Student: The target is a DUF3168 domain-containing protein from Nitrosospira, and the site is a patch of helices and neighbouring loops. The binder is a nanobody, numbered sequentially along its chain.

Target: MPSKREQILSAVVTLLTGATPAGANVFRSRVTAIGREESPAIIVRPEEDIPEKQFAGMTISTLAMAIDVYTRGDVPDQLADPIIAAAHARIMADPTLSGLASLTLQGPAKWEMHEADQTAGFATFLYHVRYTTKVYDLTQ

Starting binder: EVQLVESGGGQVETGGSLRLSCQASGSLSSVYYAAWFRQRPGKEREFVATINRSGTYTTYGSSVKGRFTISRDNAKSTVYLQMNSLKPEDTAVYYCYALTASGQSWGQGTQVTVSS

Predicted structure:
């Protein structure tokens, strides 16, 4: 049974698949390069997960979940904007993620540029997802 | 793991309506998100509609918004897709999808054919 962290990440992949201009190109982490036919794309990955508090046999954690938006073109950060806007709307429409989380909050964003045949860029948007588990069971 | 069985597909005239059903093997309370996807001839599988566990949020693909409605009936452990104002381009195999703690599950699909 996957950890609640992994359940949260899978839920966000589901929410975003087909729901933005990135279409079906939504990946749960990616170590290989994004091909031209896979652009634009969204990558959902954990950045950091902090156990903030333990109380009454429960751990309360904040997951920094990263949403990477990969685009190719003359102005890749501009091309990413409608994808980011659609992804944000989808995530924040169900801020408890069907009860997997207590709360989802918008975090910081960062942009990187990459050289290619066509200019490519990554925009990374963090979301802070508050969730609980039993102290002894990351799946519950 | 949830098993999903679609039904309600068939042939219908342009402008007609169909209602697809997706029966889940367990309680829908364990399903975080249910969805419908479709695969049109010669195309990749595409998103149609999603509903969250409480039924409070639904989302639709742009090509079906305003014509299709996703819903759920927890007592019958069934997810529905009401398809109105059907067009020939809606011809596809429609797949039910569910996300649970154990991961994603897909149905085997039901054919919808919209004739001119």

How do they meet?

Tutor: All structures and outcomes here are computed predictions, with no binding measured. The binder's CDR1 lies against target residues including Gln7, Leu15 and Ser98. CDR2 meets the target from Arg90 to Ser98, and CDR3 meets Ser10, Ala11 and Thr14. This design is our first reference, the best so far, on which each mutant is built.

Student: How do N52I, Y57F and Y97P affect recognition of the target?

Tutor: Predicted recognition suffers greatly. In the reference, binder Asn52 and Tyr97 hydrogen-bond to target Asp94 and Thr14 respectively, while binder Tyr57 rests on target Ala93. Isoleucine and proline side chains cannot make those bonds, which may explain the loss, but the mutant has no reliable pose to inspect.

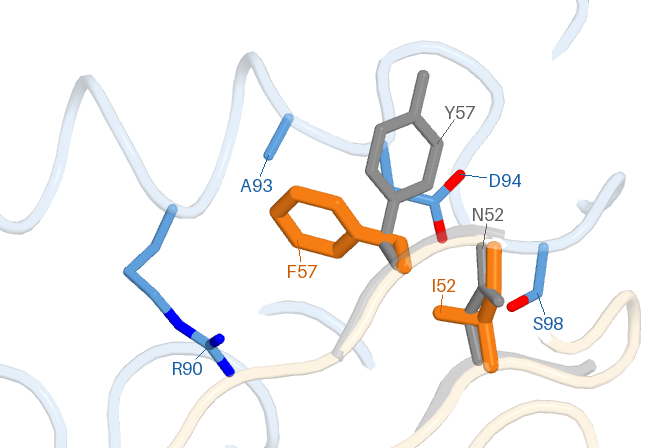
Y57F and N52I on the reference pose, with old side chains gray, new ones orange, and target Arg90, Ala93, Asp94 and Ser98 blue. Only one of the repeated predictions is pictured each time, with dashes for its possible hydrogen bonds; the description keeps to bonds found in a majority of the models.

Student: Assume Y32L, R53K and A101W are introduced. Is binding predicted to drop?

Tutor: Yes, sharply, and the model leaves the new contacts uncertain. Leucine cannot keep binder Tyr32's hydrogen bond to target Gln7. Lysine alters binder Arg53, which bonds to target Ser98, and tryptophan may crowd the target's N-terminus, which binder Ala101 only grazes.

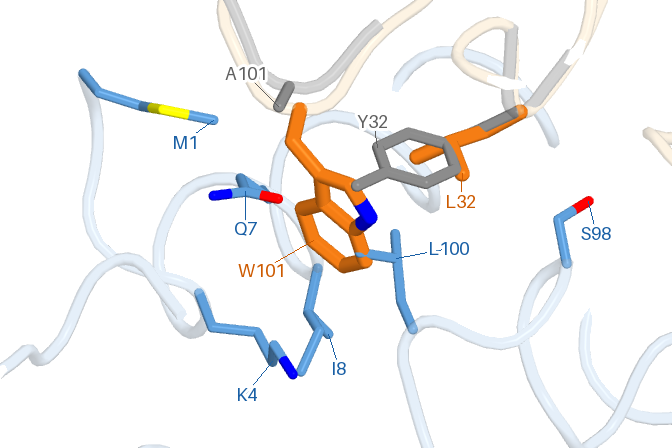
Y32L and A101W overlaid near target Met1, Gln7 and Leu100.

Student: Give a verdict on Y32R, N52R and T59Y: tighter, looser or the same?

Tutor: Much looser, the model predicts, with no dependable placement. The original side chains hydrogen-bond to target Gln7, Asp94 and Arg90 respectively. Arginine could in principle pair with Asp94, but it may be too long for the space asparagine fills.

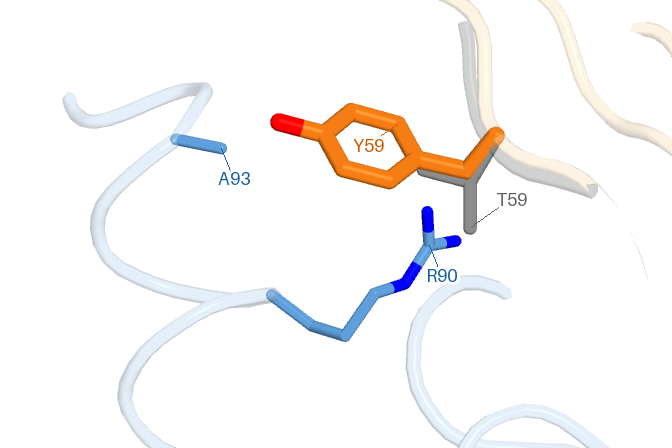
T59Y overlaid near target Arg90 and Ala93.

Student: What verdict would you give Y33F, Y57F and L99F?

Tutor: Very unfavourable; predicted binding falls and the pose is unresolved. Binder Tyr33 nestles against target Ala11, Leu15, Leu97 and Ser98 and hydrogen-bonds to Asp94. Phenylalanine lacks the hydroxyl for that bond, and in place of binder Leu99 it adds bulk against target Ser10 and Ala11.

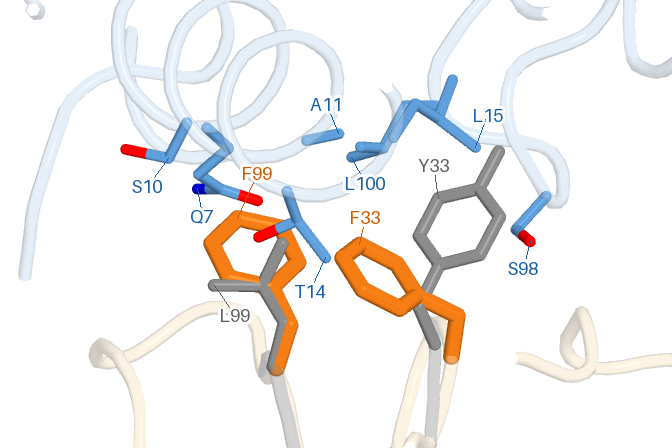
Y33F and L99F overlaid near target Ser10, Ala11 and Leu15.

Student: Could you help me understand the effect of Y33F, R53N and Y57H?

Tutor: Recognition is predicted to suffer badly, with no clear docking. Besides the missing hydroxyl at binder position 33, asparagine may not reach the backbone of target Ser98 as arginine does, and histidine offers target Ala93 a more polar ring.

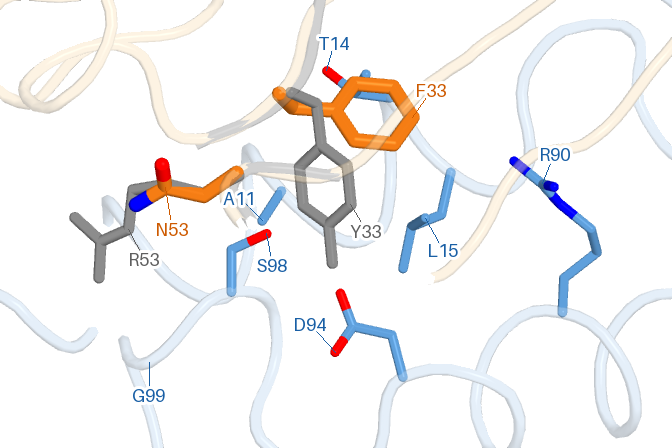
Y33F and R53N overlaid near target Asp94 and Ser98.

Student: Suppose the mutations are Y33F, R53G and S102E. Does predicted binding drop?

Tutor: Yes, steeply, and no trustworthy pose emerges. Glycine removes the side chain lying on target Ser98 and may loosen CDR2, while glutamate adds charge where the binder just brushes target Pro2. Y33F recurs, but its share cannot be separated here.

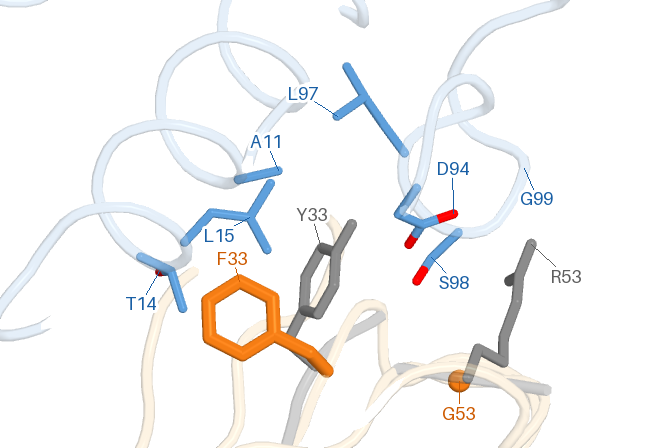
Y33F and R53G overlaid near target Asp94, Ser98 and Gly99.

Student: Tighter, looser or the same with Y33I, Y57F and L99F?

Tutor: Far looser in the prediction, with the new contacts unknown. Isoleucine keeps binder position 33 hydrophobic, but has neither the flat ring that lies against target Leu15 and Leu97 nor a group to bond with Asp94.

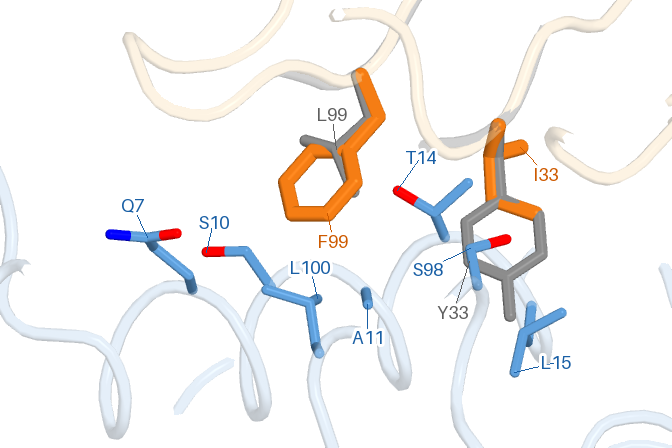
Y33I and L99F overlaid near target Ala11, Thr14 and Leu15.

Student: How would you judge R53D, Y57A and L99Q?

Tutor: Strongly unfavourable; computed binding goes down and the binder finds no settled position. Aspartate reverses the charge beside target Ser98, alanine removes the ring on target Ala93, and glutamine puts a long polar chain by target Ser10 and Ala11. Any could contribute.

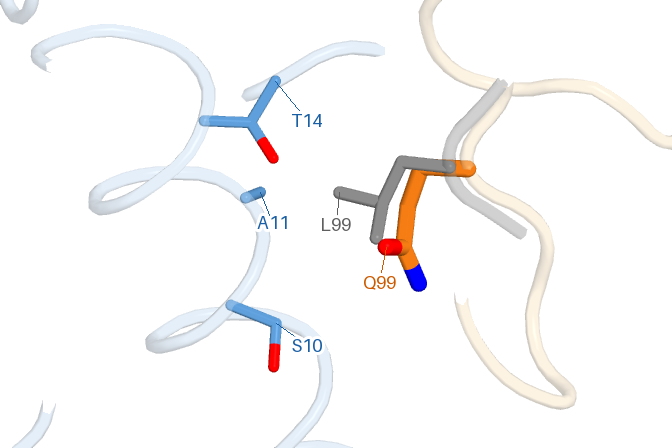
L99Q overlaid near target Ser10, Ala11 and Thr14.

Student: What does Y97S alone do to recognition?

Tutor: Predicted recognition suffers. Binder Tyr97, in CDR3, both presses against target Thr14 and hydrogen-bonds to it. Serine retains a hydroxyl but is probably too short to do the same job, though its placement is uncertain.

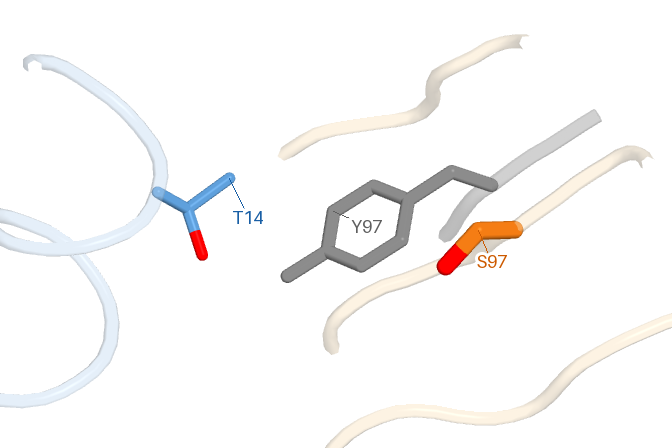
Y97S beside target Thr14.

Student: With Y32L, R53S and A101H, is binding expected to fall?

Tutor: Yes, a large fall is expected, without a credible pose. Binder Tyr32 lays its ring on target Ser98 and Leu100 while bonding to Gln7, a combination leucine cannot supply. Serine also shortens binder position 53, and histidine enlarges 101, so the cause stays open.

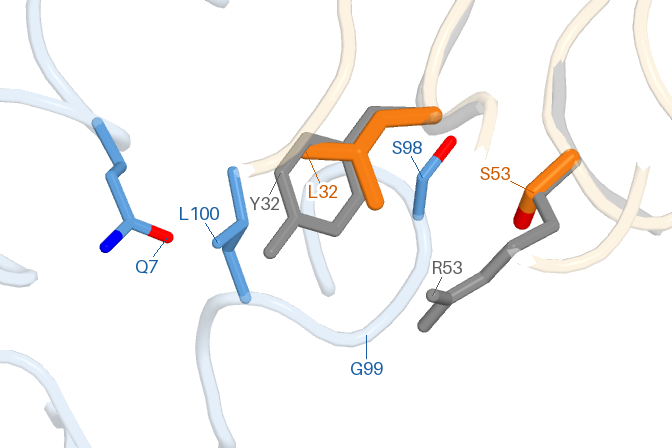
Y32L and R53S overlaid near target Gln7, Ser98 and Leu100.

Student: Your verdict on Y97A: tighter, looser or the same?

Tutor: Much looser, as modelled, and the complex is poorly defined. Alanine offers target Thr14 neither ring nor hydroxyl. Together with the milder loss for serine, this suggests that both reach and polarity matter.

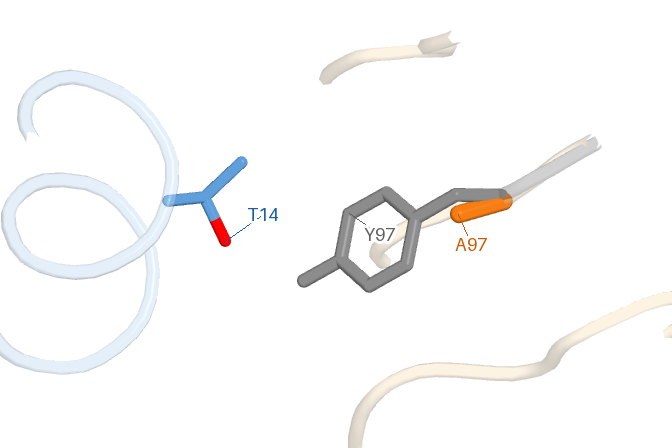
Y97A overlaid near target Thr14.

Student: What verdict does Y33F get by itself?

Tutor: Very unfavourable; predicted binding drops and the pose becomes unreliable. Only a hydroxyl is removed, so its bond to target Asp94 looks like an anchor. This mutation could be enough to account for the earlier losses that include it.

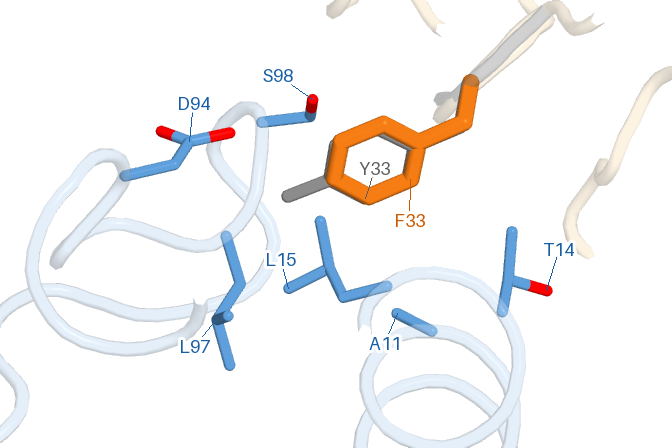
Y33F overlaid near target Leu15, Asp94 and Leu97.

Student: I wonder how N52Y, T59Y and L99H affect recognition.

Tutor: It suffers heavily in the prediction, which settles on no arrangement. Binder Asn52 and Thr59 are small partners for target Asp94 and Arg90, and two tyrosines may overfill that region. Histidine also brings a ring beside target Ser10.

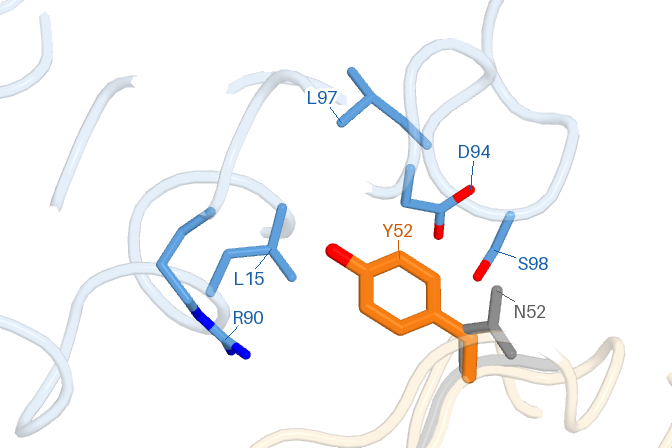
N52Y overlaid near target Arg90, Asp94 and Ser98.

Student: Assume Y57F, T59A and L99N are introduced. Is binding predicted to drop?

Tutor: No, it's predicted to rise greatly, and this mutant becomes the reference. Where binder Tyr57 rests only on target Ala93, Phe57 also reaches Leu15, Arg90 and Asp94. Binder Ala59 gives up the hydrogen bond to target Arg90 but still touches it. Binder Asn99 hydrogen-bonds to target Ser10 and Thr14, which leucine's side chain cannot do, and stays against Ala11.

Elsewhere, binder Tyr33 gains packing on target Asp94 and a bond to the Ser98 backbone, while binder Arg53 loses its packing on that serine. Perhaps alanine makes room for the less polar ring to settle, while the amide suits the helix's hydroxyls. No mutation earns sole credit, and Y57F also appears in mutants that lose.

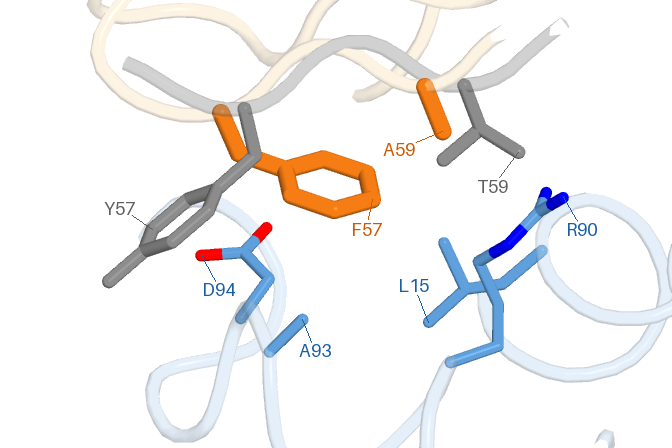
Y57F and T59A beside target Leu15, Arg90, Ala93 and Asp94.

Student: On that reference, are Y32D, Y33S and F57Y tighter, looser or the same?

Tutor: Far looser by prediction, with no firm pose. CDR1 loses the rings that cover target Ser98 and carry hydroxyls to Gln7 and Asp94. Restoring tyrosine at binder position 57 may disturb its new packing, but that effect is not isolated.

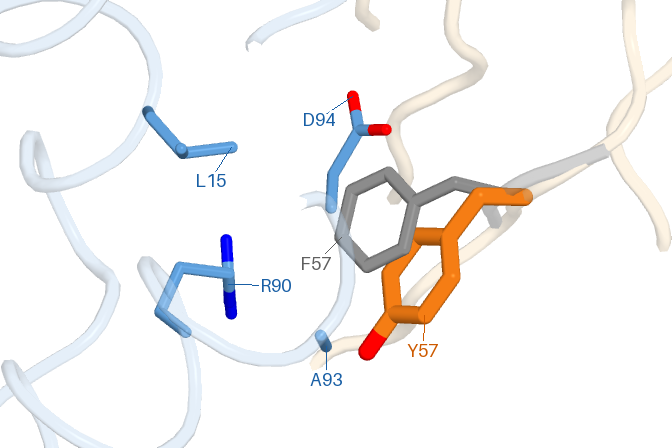
F57Y overlaid near target Leu15, Arg90, Ala93 and Asp94.

Student: How would you rate N52D, A101F and S102G?

Tutor: Highly unfavourable; modelled binding goes down and the contacts are unresolved. Replacing binder Asn52 with aspartate sets a negative charge beside target Asp94, so repulsion is plausible. Phenylalanine may also crowd target Gln7, which binder Ala101 touches, and glycine may make CDR3 floppier.

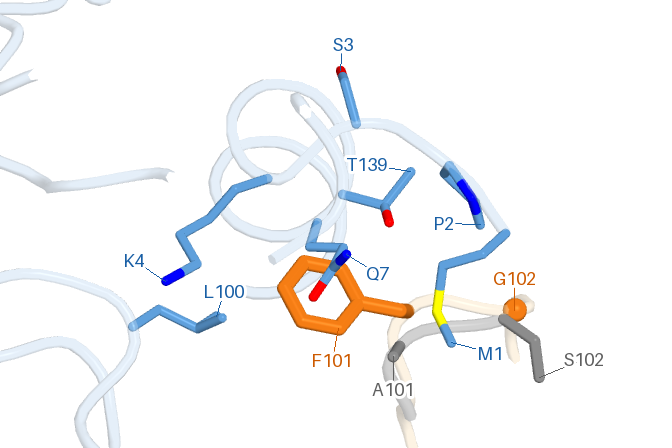
A101F and S102G overlaid near target Met1, Pro2 and Gln7.

Student: What is the effect of Q104N on recognition?

Tutor: Predicted recognition improves, and the mutation joins the reference. Binder Gln104, in CDR3, has no consistent contact, and the shorter Asn104 only skims target Ser10 and Thr14. Such faint contacts don't explain the gain.

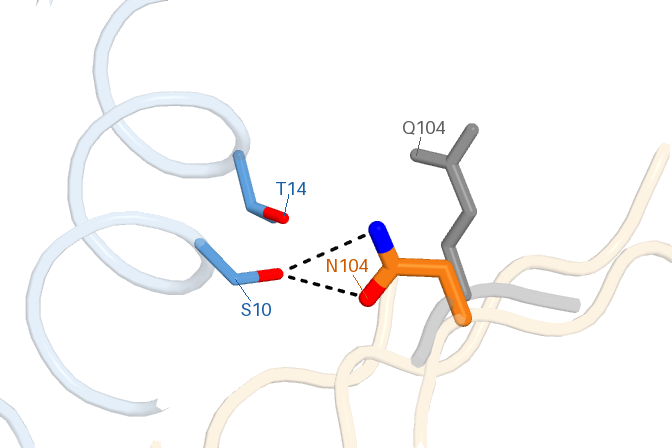
Q104N beside target Ser10 and Thr14.

Student: If Y33M is added, is binding predicted to drop?

Tutor: Yes, a large drop is predicted, with no convincing pose. Methionine could offer hydrophobic contact to target Leu15 and Leu97, but cannot replace tyrosine's bonds to Asp94 and the Ser98 backbone. As with phenylalanine, hydrophobicity alone seems insufficient.

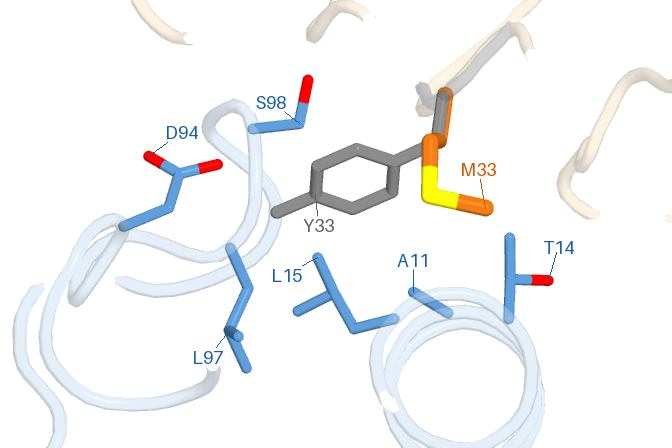
Y33M overlaid near target Leu15, Asp94, Leu97 and Ser98.

Student: Which design comes out best overall?

Tutor: The one carrying Y57F, T59A, L99N and Q104N. It is predicted to bind far better than the start, with a confidently modelled interface.

Its sequence: EVQLVESGGGQVETGGSLRLSCQASGSLSSVYYAAWFRQRPGKEREFVATINRSGTFTAYGSSVKGRFTISRDNAKSTVYLQMNSLKPEDTAVYYCYANTASGNSWGQGTQVTVSS

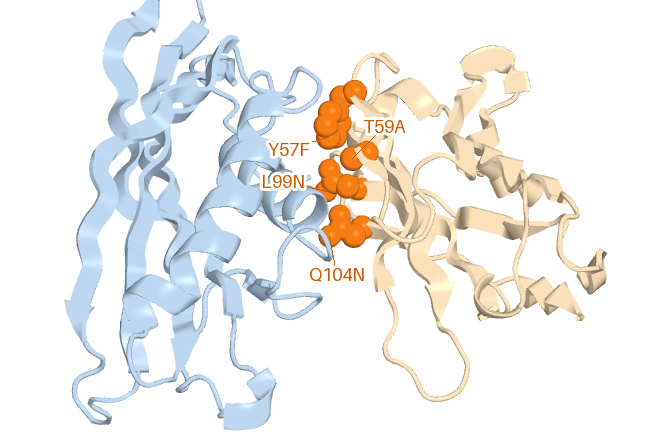
The final complex, with the target pale blue, the binder pale orange and the mutated side chains as orange spheres.

Student: So what does this target want from a binder?

Tutor: The predictions favour tyrosines that both pack and hydrogen-bond: binder Tyr33 at target Asp94 and Ser98, and binder Tyr97 at target Thr14. Single mutations support both, as well as asparagine at binder position 104.

Evidence from combined mutations is less direct. It favours keeping binder Tyr32 by target Gln7, neutral Asn52 by target Asp94 and Arg53 by target Ser98. It also favours binder Phe57 against target Leu15 and Ala93, a small Ala59 nearby, and a short polar Asn99, which in the final design bonds to target Ser10 and rests on Ala11 and Thr14. The binder's framework Phe37 and Phe47 cover target Thr17 and Gly18 but are untested.

The predictions argue against removing the hydroxyl at binder position 33 or shrinking 97 and, more tentatively, against charge or bulk at 52 and large rings at 99 or 101.